# Nanobody variants against phosphoribosyl-ATP pyrophosphatase

Target, phosphoribosyl-ATP pyrophosphatase from Gammaproteobacteria: MSEVLQQLARTLEARKGADAGESYVASLHHRGLNKILEKVGEEATEVILAAKDAGKDGGREALIGEVADLWFHCMVMLSHLDIDSGEVVQCLDRRMGVSGHAEKAARAPRDN

Starting nanobody, numbered sequentially along the chain: EVQLVESGGGLVQAGGSLRLSCVASGIKVRFVEMAWYRQPPGNERDWVATIFSDETMYADSVKGRFTVSRDNAKNTLYLQMNSLEPEDTATYYCWDNWNEIWGQGTLVTVSS

The predicted pose of the binder on its target:
């Protein structure tokens, strides 16, 4: 997993307790789950719209930005629900085979 | 290394306008929670505005007069200040909230 996602997760946890009047992250947690979910839905829609325009000048960069915003708000959602976003990465690792090497090693001594 | 360099300060008459710039390096302002703070002479730093992605937040004292924005291609954060009042006299600082980095500041003096 990218060090960037791990660092972002730590930053989002640290900013959860910041001043809700000054910090965007803290303001989302203060407003509550429904507000965070609204942002997730909005960003998902922006991703869809940006994807339809991805072939135009600047469309690739716009799409990447909207996907990053969606991931960010999903991570805030997980933080609000006290779920470690690393669990999602671990789920993906099992699908992509990166943890396949680790699973194979872990499976070898489990025979019994 | 993250660096933030502010510019655009100066002397302006009450009712006037200024636009401050903060050029960033070592980060992309598109993906970081950025803010403007100001320190009036003899006083503590006060929060002015926050921007993340397309979301903005403003201190009550500047709402409707100040606008924070950014130019992703130039990696630059802006603060457009309109309808300036003598109370807006301060050194204005750019702040990277996630990496906790300050710029050097730019002085704005509003004369009556």
């Amino acid at each position: 997993m990218s060090e960037v996602l791990q660092q972002l997760a730590r930053t989002l946890e640290a900013r959860k307790g910041a001043d809700a009047g000054e910090s965007y992250v803290a303001s989302l947690h203060h407003r509550g789950l429904n507000k965070i979910l609204e942002k997730v839905g909005e960003e998902a829609t922006e991703v869809i719209l940006a994807a339809k325009d991805a072939g135009k000048d600047g469309g690739r960069e716009a799409l990447i930005g909207e996907v990053a915003d969606l991931w960010f708000h999903c991570m805030v959602m997980l933080s609000h629900l006290d779920i470690d976003s690393g669990e999602v990465v671990q789920c993906l690792d099992r699908r992509m085979g990166v943890s396949g090497h680790a699973e194979k090693a872990a499976r070898a001594p489990r025979d019994n | 290394e993250v660096q933030l360099v502010e510019s655009g300060g100066g002397l302006v008459q009450a009712g006037g306008s200024l636009r401050l710039s903060c050029v960033a390096s070592g980060i992309k302002v598109r993906f970081v929670e950025m803010a403007w703070y100001r320190q009036p002479p003899g006083n503590e730093r006060d929060w002015v505005a926050t921007i993340f992605s397309d979301e903005t937040m403003y201190a009550d004292s500047v709402k409707g007069r100040f606008t924070v924005s950014r130019d992703n291609a130039k990696n630059t954060l802006y603060l457009q200040m309109n309808s300036l009042e003598p109370e807006d006299t301060a050194t204005y600082y750019c702040w990277d909230n996630w990496n906790e980095i300050w710029g050097q500041g730019t002085l704005v003096t509003v004369s009556s």

Nothing was measured in a lab, and every structure and outcome below was computed.

## 1. W98F

The binder's W98, in CDR3, packed against target L8, T11 and F72, and its backbone hydrogen-bonded to target R15. Where W98F was made, predicted affinity climbed, and this variant became the best design so far. F98 gave up L8 but kept the other contacts, so the smaller ring may have fitted more comfortably between T11 and F72.

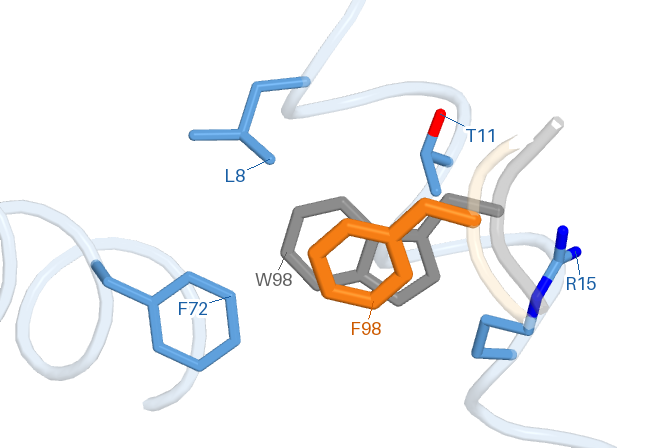
W98F beside target L8, T11, R15 and F72, with the old side chain gray, the new one orange and target residues blue. Here and below, any dashes link polar atoms that lie close in one sampled model; some don't hold up in repeat predictions, and the text doesn't count them.

## 2. S53Y

S53, in the binder's CDR2, hydrogen-bonded to target D69. With S53Y, the binder's modelled hold loosened sharply. No reliable binding arrangement emerged. A tyrosine ring was probably too bulky for a spot where serine's short hydroxyl already reached the target.

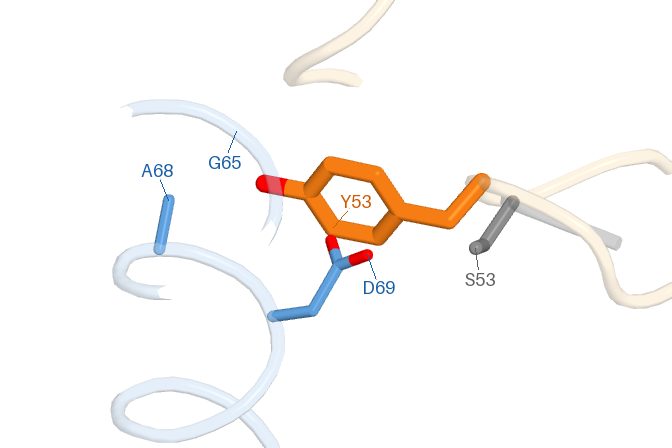
S53Y with target G65, A68 and D69.

## 3. V32T, D54K and N97D

Binder V32 (CDR1) and D54 (CDR2) had no consistent target contacts, while the backbone of N97 (CDR3) hydrogen-bonded to target R15. The binder bearing V32T, D54K and N97D was predicted to stick better than the best design so far, and all three substitutions were carried forward.

K54 formed salt bridges with target E43, E66 and D69. D97 kept the backbone bond and added packing and a salt bridge with R15, while T32 made no regular contact. Binder E33 lost hydrogen bonds to target S23 and V25, and F98 lost its bond to R15. Better charge matching plausibly outweighed these losses, though no single substitution could be credited.

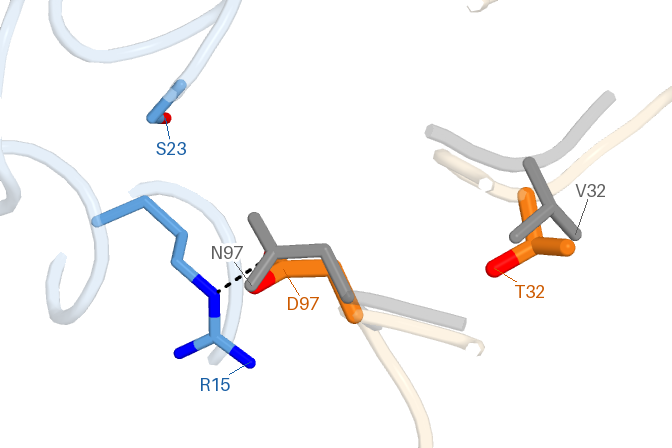
N97D and V32T with target R15 and S23.

## 4. D97Y

Binder D97 held target R15 through packing, a salt bridge and a backbone hydrogen bond. The bottom line on D97Y was poorer predicted binding. Y97 packed against target R15 and S23 and hydrogen-bonded to the backbone of E22. Binder E33 and Y37 also gained hydrogen bonds, to target S23 and E22 respectively. These additions apparently could not replace the two polar links to R15.

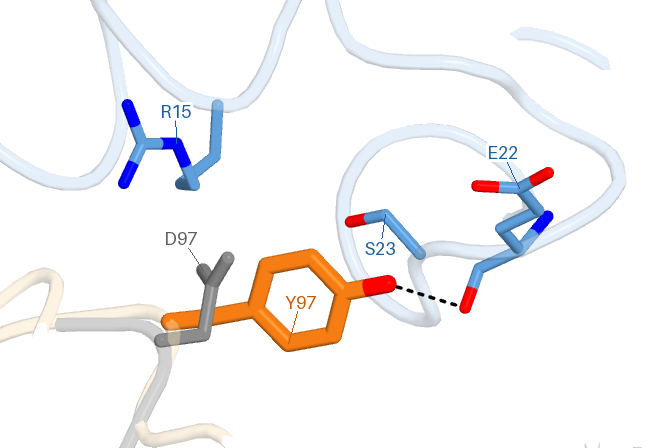
D97Y with target R15, E22 and S23.

## 5. D97V

This variant exchanged the same aspartate, the partner of target R15, for a small nonpolar residue. The computed effect of D97V on binding was detrimental. V97 only packed against R15. Binder Y37 gained a hydrogen bond to target E22, but binder E100 lost its own salt bridge to R15, and R30 stopped packing against target G65. As with tyrosine, the likely cost was leaving the arginine without its acidic partner.

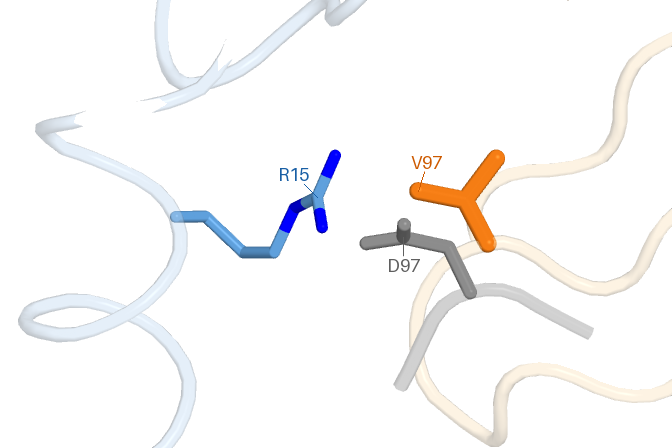
D97V with target R15.

## 6. R30Y, S53T and D97E

R30, in the binder's CDR1, packed against target G65, hydrogen-bonded to its backbone and formed a salt bridge with D69. Binder S53 also bonded to D69, and D97 paired with target R15. Where R30Y, S53T and D97E were made, predicted affinity fell steeply.

Y30 kept the G65 contacts but offered D69 only a hydrogen bond, and T53 merely packed against D69. E97 retained the R15 salt bridge without the backbone bond. Binder K54 also lost its salt bridge to D69. Despite new hydrogen bonds from binder E33 and Y37, the weakened network around D69 was a plausible cause, though the substitutions were not separated.

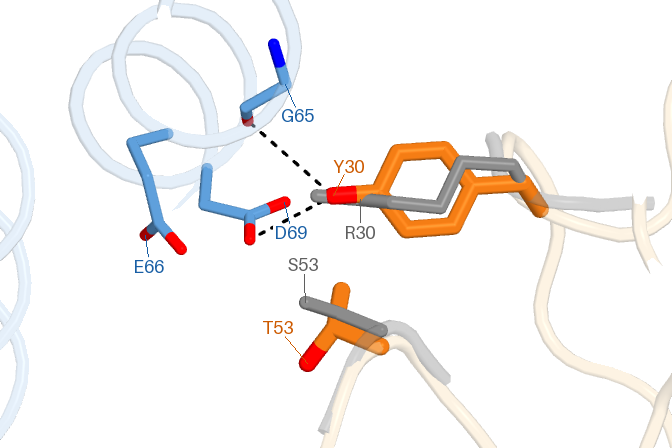
R30Y and S53T with target G65, E66 and D69.

## 7. F52G, D97F and F98Y

Binder F52 (CDR2) rested against target Y24 and F72, D97 paired with R15, and F98 lay against T11 and F72. With F52G, D97F and F98Y, the predicted hold on the target became far looser. The complex could not be modelled with confidence. Removing an aromatic ring and a salt bridge together may have been too much, but each substitution's share remained unknown.

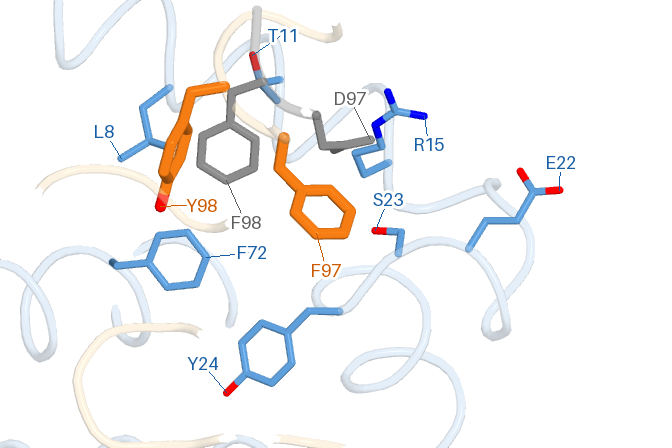
F98Y and D97F with target residues including T11, R15, Y24 and F72.

## 8. S53P

Here proline replaced the binder serine that hydrogen-bonded to target D69. The binder bearing S53P was expected to stick far worse than the best design so far. It had no dependable placement on the target. Proline lacks a hydroxyl and restricts the backbone, so it may have both removed the bond and distorted CDR2.

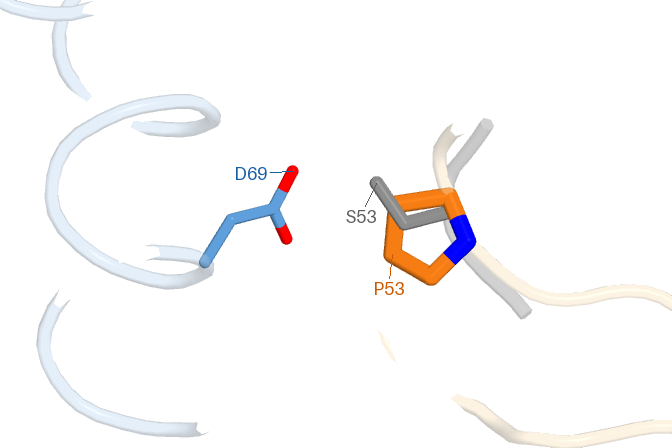
S53P near target D69, with the variant laid onto the earlier design's pose.

## 9. F52E

The ring of binder F52 packed against target Y24 and F72. For F52E, the bottom line was much poorer predicted binding. No convincing complex emerged. Glutamate removed the aromatic packing and would have put a negative charge against nonpolar rings, close to target D69, which probably explained the loss.

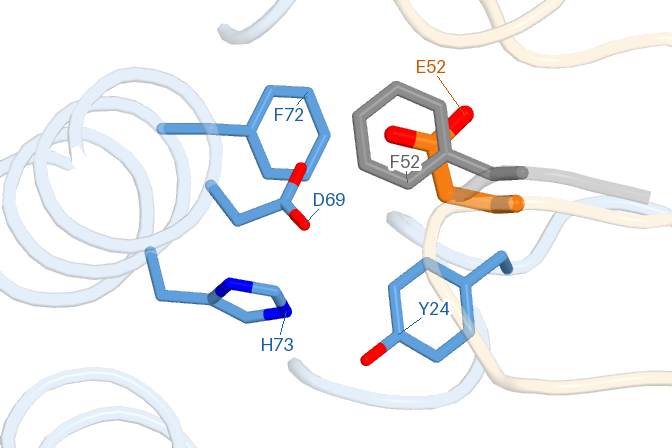
F52E with target Y24, D69, F72 and H73.

## 10. K28L, S53A and K54D

Binder K28 (CDR1) had no lasting target contact, S53 bonded to target D69, and K54 bridged to E43, E66 and D69. The modelled effect of K28L, S53A and K54D on binding was strongly detrimental. None of the new residues engaged the target consistently, and binder R30 lost its packing against target G65. Losing both CDR2 links to the acidic patch, while pointing a negative charge toward it, was the likeliest explanation.

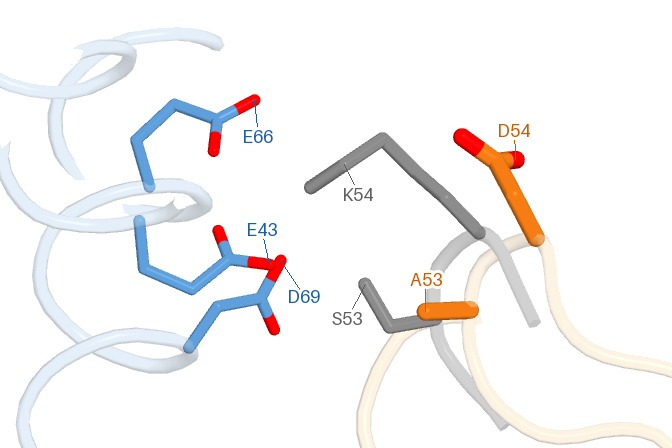
K54D and S53A with target E43, E66 and D69.

## 11. E55M

E55, in the binder's CDR2, packed against target Y24 and formed a salt bridge with K39, while lying near the like-charged E42. Where E55M was made, computed affinity dropped sharply. M55 kept only the Y24 packing. Binder D97 lost its backbone bond to target R15, and Y37 gained a bond to target E22. The K39 salt bridge seemed to be worth more than relief from E42 repulsion.

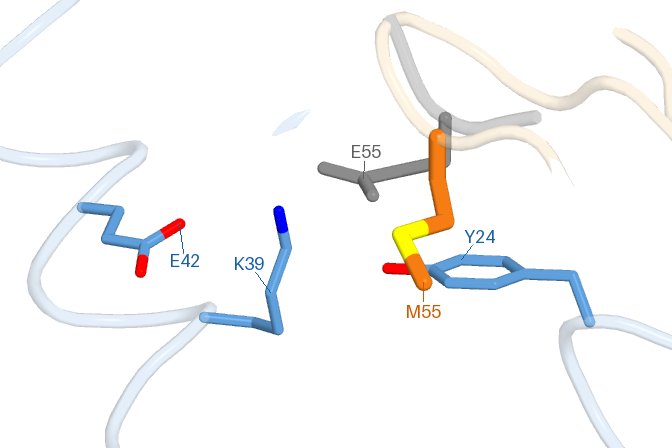
E55M with target Y24, K39 and E42.

## 12. E55P

The same binder glutamate, which contacted target Y24 and K39, was changed to proline. With E55P, the expected hold on the target loosened greatly. The binder's position could not be predicted reliably. Like methionine, proline could not pair with K39, and it may also have strained the loop.

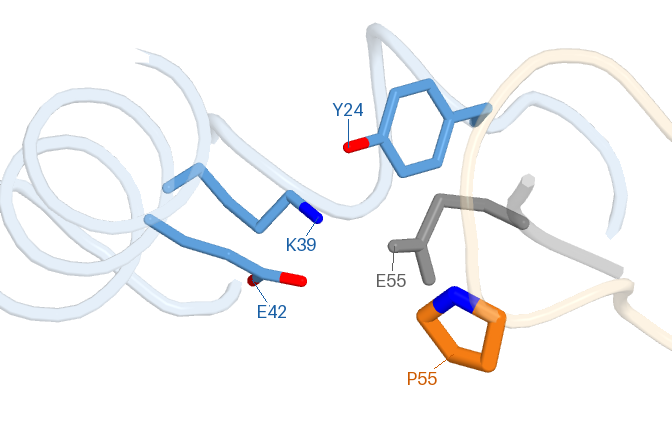
E55P near target Y24, K39 and E42, with the variant laid onto the earlier design's pose.

## 13. E100R

E100, in the binder's CDR3, made a second salt bridge to target R15. The binder bearing E100R was predicted to stick about as well as the best design so far, which stayed in place. R100 put a like charge near R15, and binder D97 lost its backbone bond there but kept its salt bridge. Binder E33 and F98 gained contacts with target V25, and Y37 with E22. These gains may have offset the losses, or the second bridge may have contributed little.

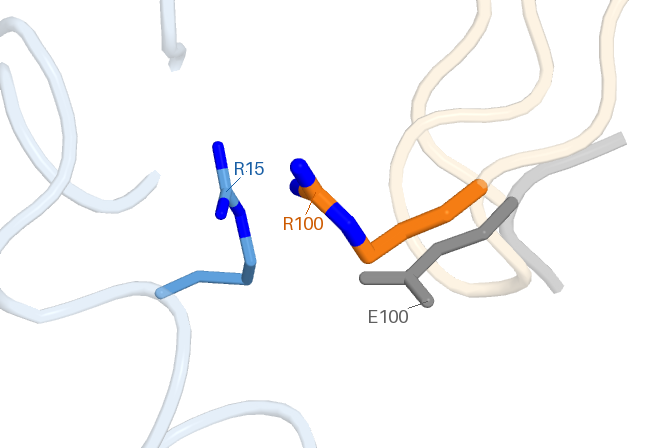
E100R with target R15.

## 14. K54R

Binder K54 formed salt bridges with target E43, E66 and D69. The bottom line on K54R was improved predicted binding, making this the best design so far. R54 kept E43 and E66, exchanged D69 for E42 and packed against E46, although it came near the positive target K39. Arginine's broad guanidinium group probably spanned this cluster of glutamates better than lysine's single amine.

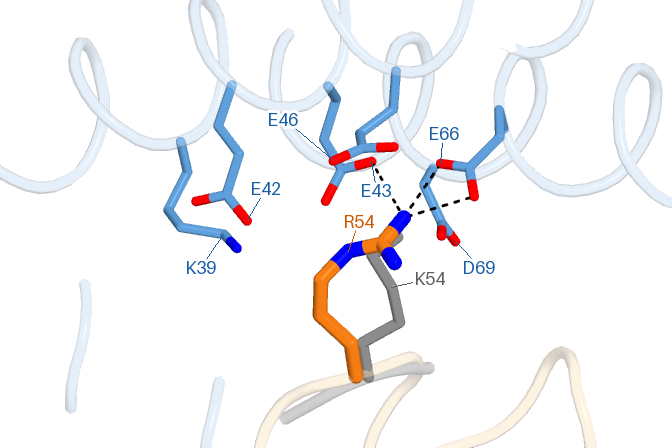
K54R with target K39, E42, E43, E46, E66 and D69.

## 15. S53G

This substitution removed the binder side chain that hydrogen-bonded to target D69. The effect of S53G on predicted binding was unfavorable. G53 made no persistent target contact. The loss was milder than with tyrosine or proline, which suggested that the hydroxyl mattered and that bulk or backbone restraint added a further cost.

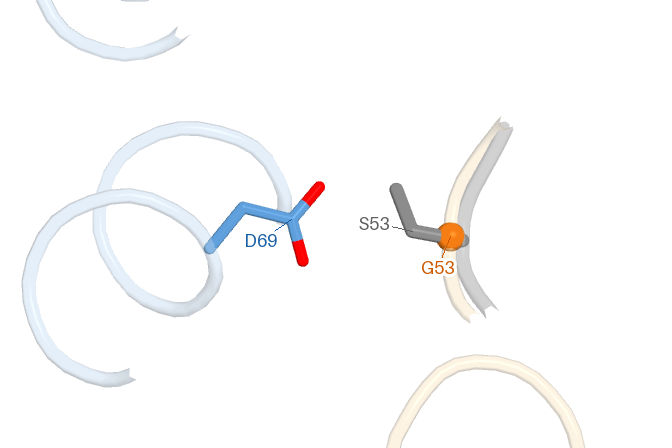
S53G with target D69.

## 16. F98T

Binder F98 now packed against target T11, V25 and F72. Where F98T was made, modelled affinity fell a long way. T98 lost all three contacts and only grazed target R15, while binder E33 stopped packing against target S23. Threonine was probably too small and polar for a site that had accommodated both tryptophan and phenylalanine.

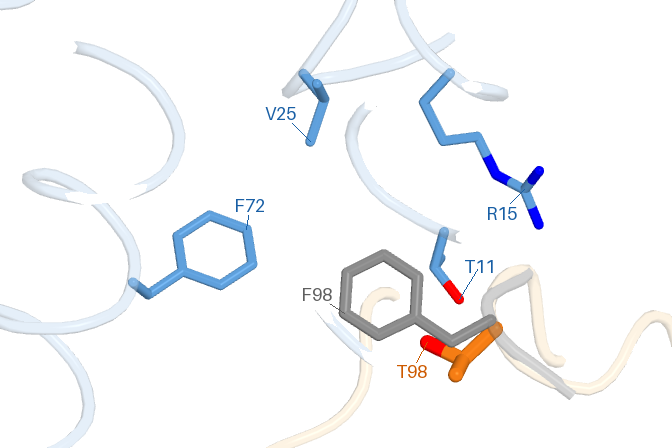
F98T with target T11, R15, V25 and F72.

## 17. E33L

E33, in the binder's CDR1, packed against target S23 and Y24 and hydrogen-bonded to the Y24 backbone. With E33L, the computed hold on the target loosened markedly. L33 retained only the Y24 packing. Binder R30 lost its contacts with target G65, and F31 lost target A68. New contacts formed from binder K28 and F31 to target E61, along with a salt bridge from R54 to target E46. Leucine could not accept the backbone hydrogen bond, and CDR1 appeared to shift as a result.

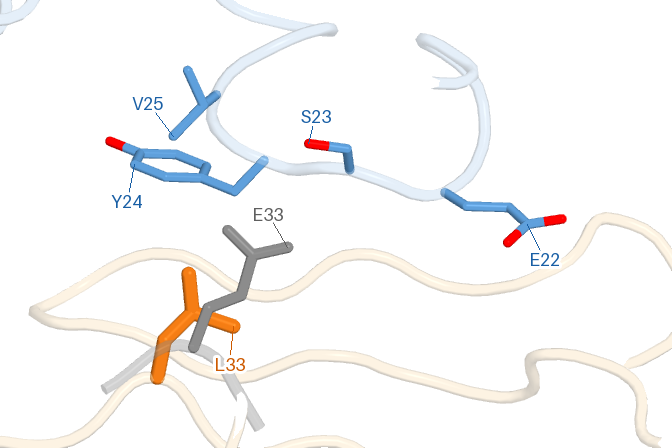
E33L with target E22, S23, Y24 and V25.

## 18. F31L, T32V and R54D

Binder F31 (CDR1) packed against target G65 and A68, T32 had no regular contact, and R54 bridged to target E42, E43 and E66. The binder bearing F31L, T32V and R54D was predicted to stick far worse than the best design so far. L31 only brushed A68, neither V32 nor D54 engaged the target steadily, and binder R30 lost its hydrogen bond to G65. Charge reversal and reduced packing could both have contributed.

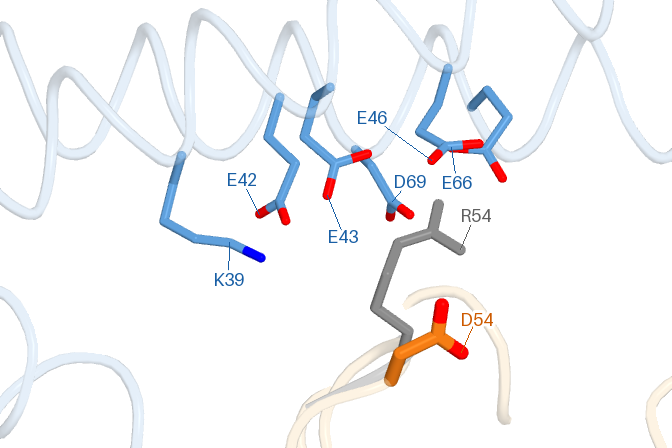
R54D with target K39, E42, E43, E46, E66 and D69.

## The best design and what the predictions favored

The best design overall was variant 14, carrying V32T, D54R, N97D and W98F relative to the start: EVQLVESGGGLVQAGGSLRLSCVASGIKVRFTEMAWYRQPPGNERDWVATIFSRETMYADSVKGRFTVSRDNAKNTLYLQMNSLEPEDTATYYCWDDFNEIWGQGTLVTVSS

Its interface was modelled with confidence, and it was predicted to bind far better than the starting nanobody.

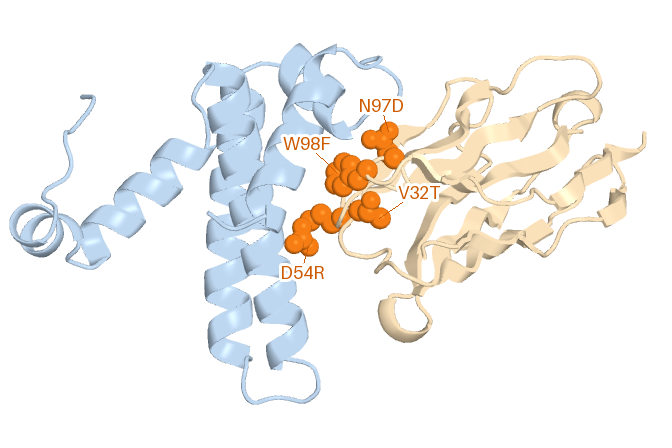
The final complex, with the target pale blue, the binder pale orange and the side chains that differ from the start as orange spheres.

The predictions favored matching the target's charges locally. Binder position 54 did best with arginine facing target E42, E43 and E66, position 55 with glutamate facing K39, and position 97 with aspartate facing R15. Binder position 100 tolerated either charge.

They also favored phenylalanine at binder positions 52 and 98, covering target Y24, T11, V25 and F72. Serine at 53 bonded to target D69, and glutamate at 33 to the Y24 backbone. Binder R30 and F31 covered the target helix from G65 to D69, but were only changed alongside other residues. Binder W47, T50 and M57 contacted the target loop around E22 and were never varied.

The predictions argued against bulk, proline or loss of the hydroxyl at binder position 53, an acid at 52, a small polar residue at 98, and nonpolar replacements for the acids at 33, 55 and 97. An acid at 54 also looked unsuitable, although it was only compared in combination with other substitutions.